# Designing a nanobody against a BON domain-containing protein

The nanobody covers a patch of beta strands and an adjoining loop on its target, a BON domain-containing protein from the Terrabacteria group, and reaches toward the target's N-terminus. The surface mixes hydrophobic and acidic side chains. All structures and binding outcomes here come from computation, not measurement.

Target sequence: MPLEDKQTRRLVEREVAKHPIDSSLMTVAVINGVAYLGGRAGPLRGALGRGVDVKRELGLIAEAVSQLRGIQDVVNDVQLGL

Starting nanobody: QVQLVESGGGLVQAGGSLRLSCAASGFISSAFLLAWYRQAPGKEREWVAAITVGDGRTKYADSVKGRFTISRDNAKNTVYLQMNSLKPEDTAVYYCYVFLGEQYWGQGTQVTVSA

Predicted complex (target, then binder):
């Protein structure tokens, strides 16, 4: 396994992108089967962000990421607000 | 630019303790993940411990769990590795590591554990 697992990181990033939040300031690292989610996330602008609870979405993201091949654990260190 | 300087290495007898420090300069407050790696002669560099910048969540390699503790001091921009119950197998150059979307490495500090 490389020092940072770039292939699995891409799968995690793709999963994050499926969710209706502004993840442009999030950072992802995968080391030894652990996905670390960091940085900042906030609501999408306009109608796309209406009614979306970013904290709840981050929980759903962490659960979804935990199901990806190669992920043994998820550490959610994402801070709210852009 | 992030610059990382390790210190605290040295020669110690098995069962002893050392505390490594990594002083960071530059934009460490935007760092996402801090870690220690080590490399013994003739071996590949291996991960030892990690700590997140936000909530301070920690993870350890199985070989050091229960003996090593990673911590950080936000005010001093410093990450630490407390190493207890040292074994000859812990002999290695220890490297500080910062992940900010890119990887940044320190120069390393030698730890030698004699039987």
């Amino acid at each position: 396994m490389p020092l940072e697992d770039k292939q699995t990181r891409r799968l995690v990033e793709r999963e994050v992108a499926k969710h209706p939040i502004d993840s442009s300031l999030m950072t992802v690292a995968v080391i030894n089967g652990v996905a670390y989610l960091g940085g900042r996330a906030g609501p999408l602008r306009g109608a796309l962000g209406r009614g979306v609870d970013v904290k709840r979405e981050l929980g759903l993201i962490a659960e979804a990421v935990s199901q990806l091949r190669g992920i043994q654990d998820v550490v959610n260190d994402v801070q709210l607000g852009l | 630019q992030v610059q990382l300087v390790e210190s605290g290495g040295g020669l110690v007898q098995a069962g002893g303790s050392l505390r490594l420090s990594c002083a960071a300069s530059g934009f460490i407050s935007s760092a996402f993940l801090l870690a220690w790696y080590r490399q013994a002669p003739g071996k590949e560099r291996e991960w030892v411990a990690a700590i997140t910048v936000g909530d301070g969540r920690t993870k350890y390699a199985d070989s050091v769990k229960g003996r090593f503790t990673i911590s950080r001091d936000n005010a001093k921009n410093t990450v630490y590795l407390q190493m207890n119950s040292l074994k000859p197998e812990d002999t290695a150059v220890y490297y500080c590591y910062v992940f900010l979307g890119e990887q940044y490495w320190g120069q390393g500090t030698q730890v030698t554990v004699s039987a």

Numbering runs sequentially along each chain, not by an antibody scheme. Residues are the nanobody's unless marked as the target's. Each round is built on, and compared with, the current lead.

1. Q: What does G54S do in CDR2? A: It is computed to be strongly unfavorable. The Gly54 backbone hydrogen-bonds to target Asp77, but the serine variant cannot be placed reliably, so the cause is unclear.

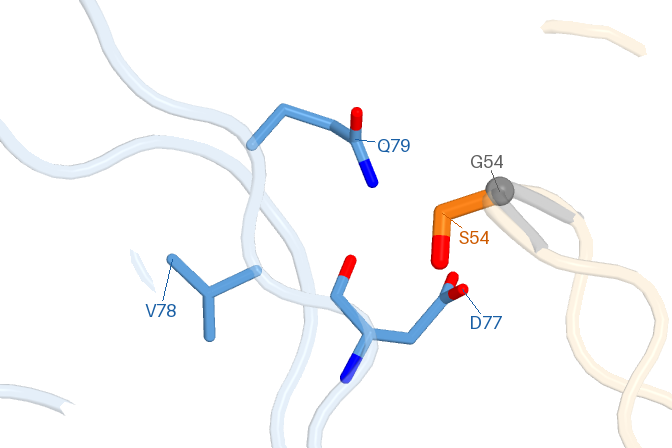
G54S, overlaid on the earlier pose, with the old residue gray, the new orange, and target Asp77, Val78 and Gln79 blue. Only one of the repeated predictions is pictured each time, with dashes for its possible hydrogen bonds; the discussion ignores those that don't recur across predictions.

2. Q: How do F32L in CDR1 and G54R fare together? A: The pair is computed to be unfavorable. Phe32 lies across the target's strands, from Thr27 to Ala29 and Tyr36 to Gly38. No dependable model shows what leucine or arginine does.

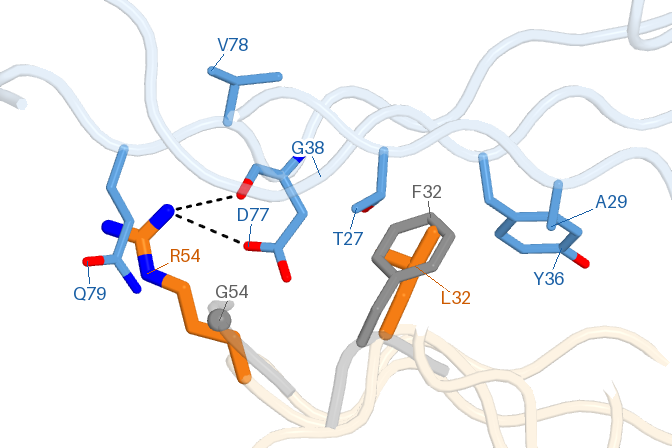
F32L and G54R near target Thr27, Tyr36 and Asp77.

3. Q: What about F32V, T52A and R57P? A: The computed effect is very unfavorable. Alanine lacks the hydroxyl with which Thr52 bonds to target Asp77, and proline replaces an arginine resting on target Val75. The new binding position is uncertain, and no replacement can be singled out.

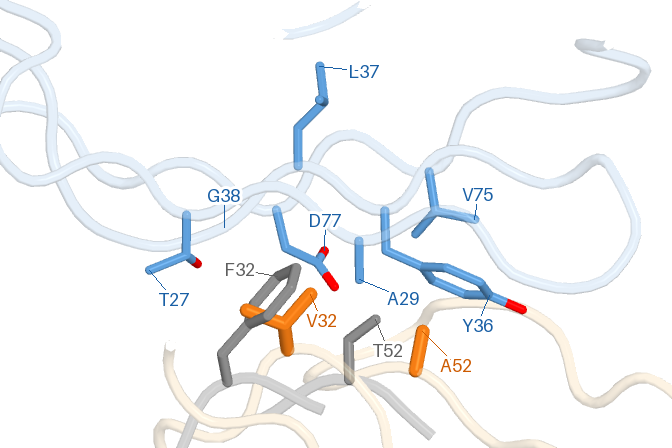
F32V and T52A with target Tyr36, Val75 and Asp77.

4. Q: And F32L with R57T? A: This is computed to be unfavorable. Leu32 keeps most of the phenylalanine's contacts, and Thr57 still touches target Val75. Thr52 loses its hydrogen bond to target Asp77, which may contribute.

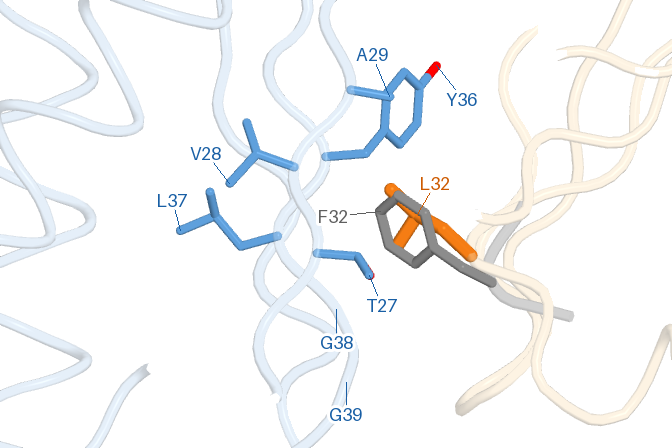
F32L beside target Thr27, Ala29 and Tyr36.

5. Q: What follows from F32L, G54N and K59L? A: Together they are computed to be highly unfavorable. Framework Lys59 touches target Tyr36 and Val75 and forms a salt bridge with target Asp73. Leucine cannot supply that charge, a plausible cost, though no reliable complex emerges.

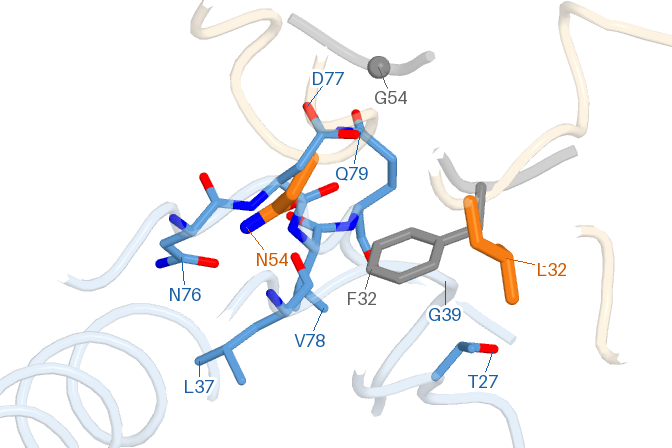
F32L and G54N, overlaid on the earlier pose, near target Thr27, Leu37 and Asp77.

6. Q: What happens with F32L, G54R and, in CDR3, Q103D? A: The set is computed to be favorable and becomes the current lead. Arg54 forms a salt bridge with target Asp77 and lies against target Gln79, while Leu32 covers less than phenylalanine did. Gln103 only grazed the target, whereas Asp103 pairs with target Arg9. Q103D alone separates this design from round 2, so it makes the difference in this setting, probably by complementing the target's basic helix.

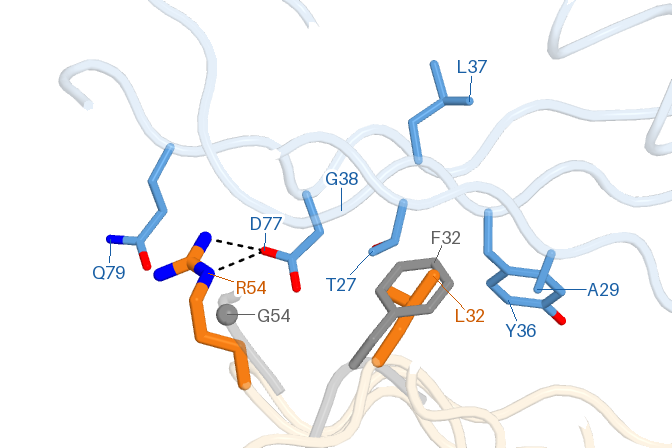
F32L and G54R with target Tyr36, Gly38, Asp77 and Gln79.

7. Q: How does D55S fare alone? A: Computed to be favorable, it joins the current lead. Asp55 put a negative charge beside target Asp77. Ser55 hydrogen-bonds to that residue through both backbone and side chain, so attraction probably replaces repulsion. Arg54 adds a bond to the same target residue's backbone, although Asp103 loses its bridge to target Arg9.

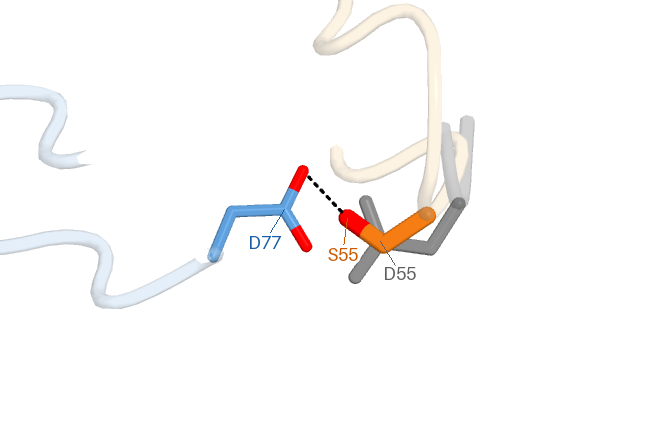
D55S next to target Asp77.

8. Q: What do R54N, S55G and G101N bring? A: Their computed effect is sharply unfavorable. Asn54 and Gly55 give up the bonds to target Asp77, and Asn101 only brushes target Thr27. New salt bridges, from Arg57 to target Asp77 and from Asp103 to target Arg9, apparently do not compensate.

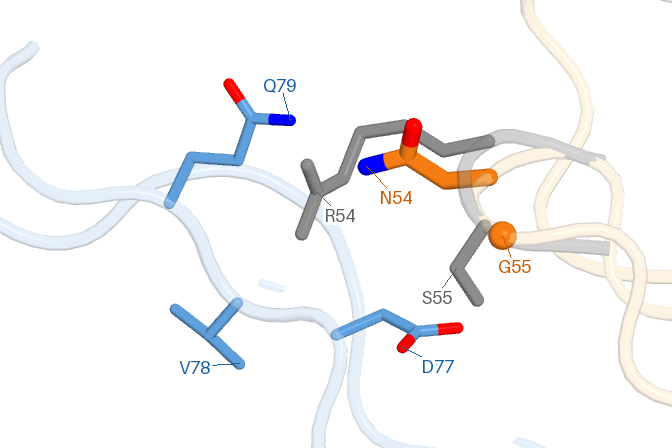
R54N and S55G near target Asp77, Val78 and Gln79.

9. Q: What if L32F restores the starting residue? A: The replacement is computed to be about neutral, and the current lead keeps leucine. Phenylalanine gains target Leu37 and Gly38 but leaves target Val28, suggesting that the ring offers no net advantage here.

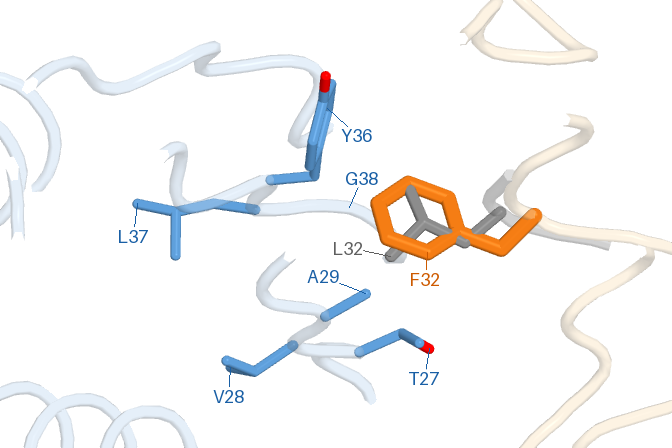
L32F among target Val28, Tyr36, Leu37 and Gly38.

10. Q: How about T52E with R54F? A: This pair is computed to be strongly unfavorable. Glutamate replaces a threonine lying on target Tyr36 and may repel target Asp77, while phenylalanine cannot form Arg54's salt bridge. Without a trustworthy pose, both explanations remain tentative.

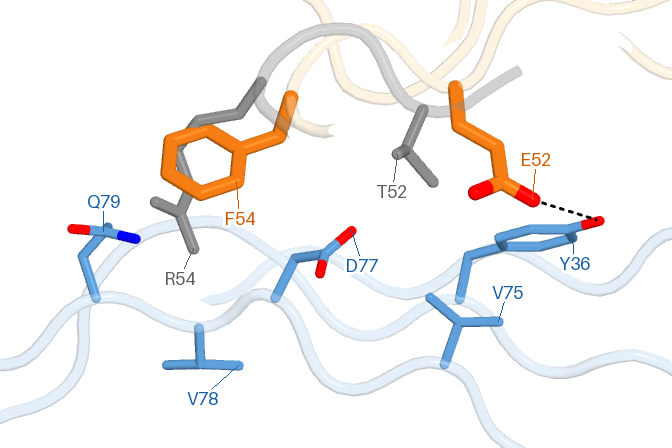
T52E and R54F with target Tyr36, Asp77 and Gln79.

11. Q: Where do S55D, F99L and D103E take the design? A: The result is computed to be very unfavorable. Asp55 again sets like charges together at target Asp77, and Leu99 lacks Phe99's contacts with target Met1 and Val28. Glu103 pairs with target Arg9, where Asp103 held target Lys6 and Met1. Round 7 suggests that Asp55 bears part of the cost.

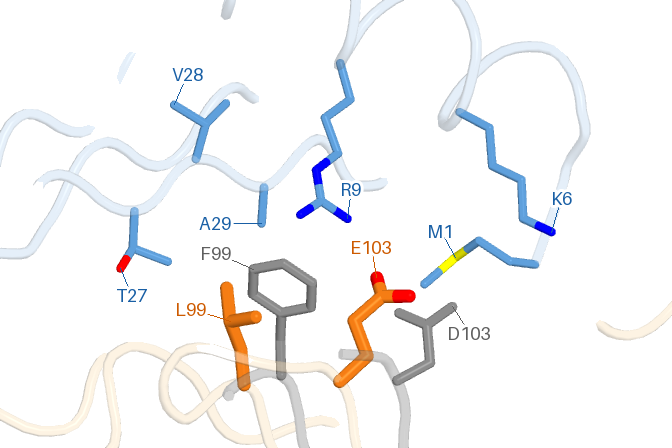
F99L and D103E near target Met1, Lys6, Arg9 and Ala29.

12. Q: What comes of L32V, L33K and R54Q? A: They are computed to be highly unfavorable. Leu33 sits against target Ile31 and Tyr36, where a charge may be hard to bury, and glutamine lacks Arg54's charge. The variant has no convincing placement to check either idea against.

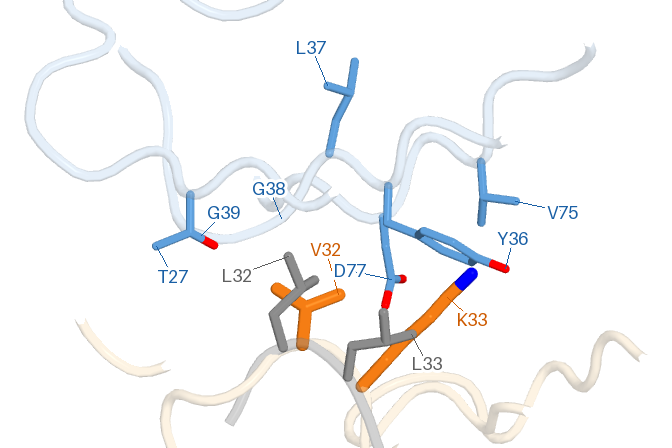
L32V and L33K, overlaid on the earlier pose, near target Thr27, Tyr36 and Gly38.

13. Q: And R54I, F99L and D103M? A: The computed outcome is strongly unfavorable. Ile54 still touches target Asp77 and Gln79, but Leu99 reaches only target Thr27, Met103 hardly meets the target, and the nanobody shifts. Losing the salt bridges to target Asp77 and Lys6 probably contributes.

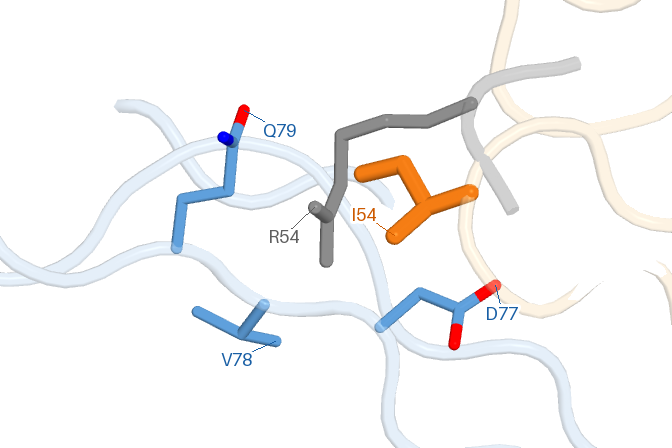
R54I beside target Asp77, Val78 and Gln79.

14. Q: What is the effect of L32Y with Y97D? A: It is computed to be very unfavorable. Tyr32 gains a hydrogen bond to the backbone of target Val28 but leaves target Tyr36. In CDR3, Asp97 loses the tyrosine's contact with target Ile31. Reduced hydrophobic cover at either site could be responsible.

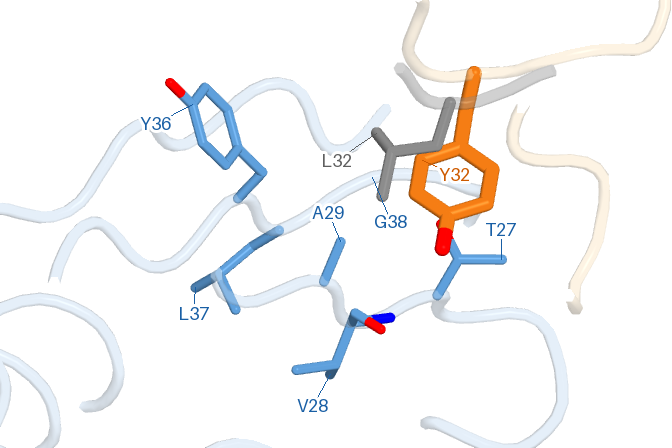
L32Y with target Thr27, Val28, Ala29 and Tyr36.

15. Q: How do T52S, R57A and F99I turn out? A: As a group they are computed to be sharply unfavorable. Ser52 bonds to target Asp77, but Arg54's salt bridge and Ser55's side-chain bond to it disappear. Ala57 no longer reaches target Val75, and Ile99 retains only target Ala29. These losses may add up.

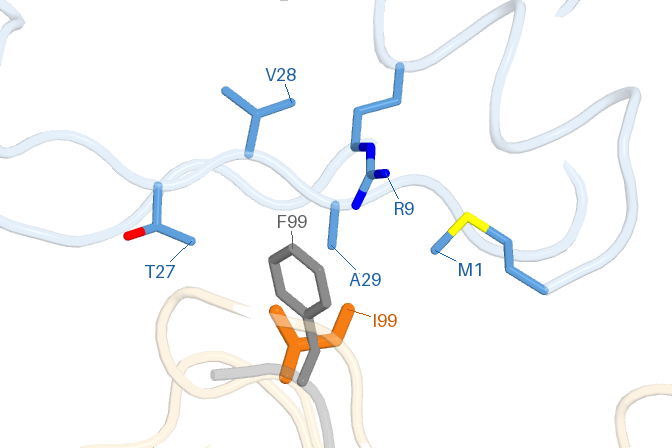
F99I near target Met1, Val28 and Ala29.

16. Q: What do L32V and L33V do together? A: The pair is computed to be favorable and enters the current lead. Val32 keeps target Thr27 and Tyr36, trading target Val28 and Ala29 for Gly38. Val33 keeps target Ile31 and Tyr36. The Ser30 backbone gains a hydrogen bond to target Thr27, so shorter side chains may let CDR1 settle closer.

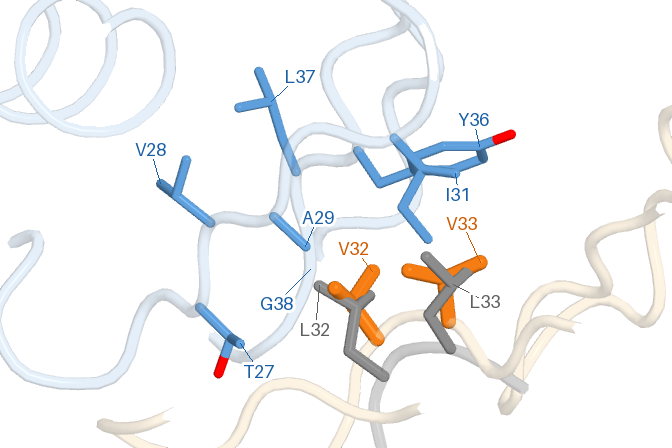
L32V and L33V with target Thr27, Ile31, Tyr36 and Gly38.

17. Q: What about V33L with R54S? A: This is computed to be strongly unfavorable. Leu33 adds contact with target Ala29, while Tyr97 leaves target Ile31. Ser54 bonds to target Asp77 through its backbone but cannot form the salt bridge. That loss probably matters, though the two replacements are not separated.

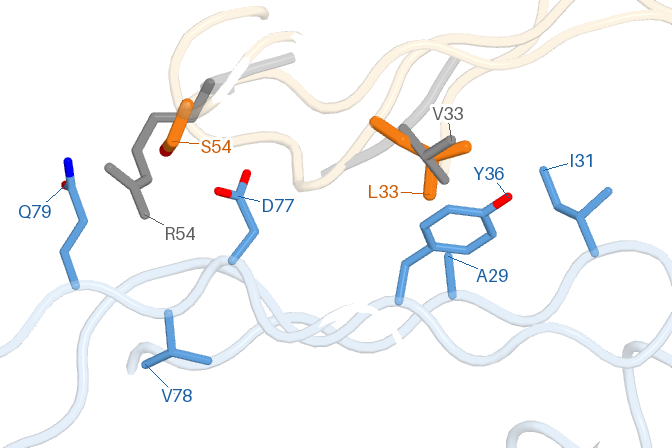
V33L and R54S near target Ile31, Tyr36, Asp77 and Gln79.

The best design comes from round 16. It carries F32V, L33V, G54R, D55S and Q103D, and is computed to be far more favorable than the start, with a confidently modelled interface.

Final nanobody: QVQLVESGGGLVQAGGSLRLSCAASGFISSAVVLAWYRQAPGKEREWVAAITVRSGRTKYADSVKGRFTISRDNAKNTVYLQMNSLKPEDTAVYYCYVFLGEDYWGQGTQVTVSA

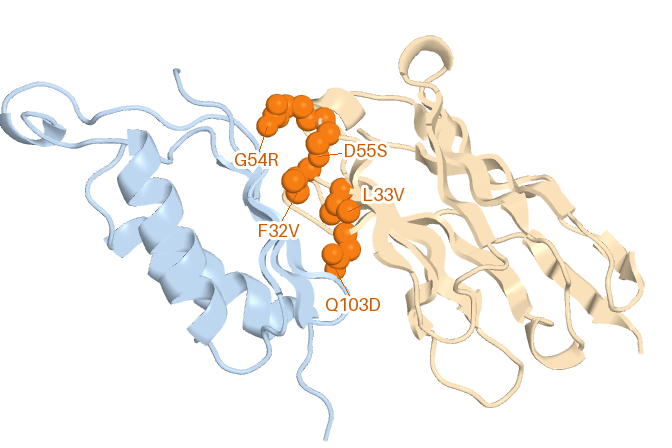
The whole final complex, with the target pale blue, the nanobody pale orange and side chains that differ from the start as orange spheres.

The predictions favor a hydrophobic center flanked by complementary charges. Compact valines at 32 and 33 suit the target's strands, with Tyr37, Trp47 and Tyr97 also gathering around target Ile31. At target Asp77, they favor a positive Arg54 beside a neutral, hydrogen-bonding Ser55. Nearby, Arg57 rests on target Val75 and Lys59 pairs with target Asp73. Toward the target's helix, they favor an acidic Asp103, which finally pairs with target Lys6, while Phe99 lies against target Arg9.

The clearest thing to avoid is a negative charge at 55. The predictions also disfavor uncharged replacements for Arg54, charges at 33, 52 or 97, and aliphatic replacements for Phe99, although each was tried only alongside other changes.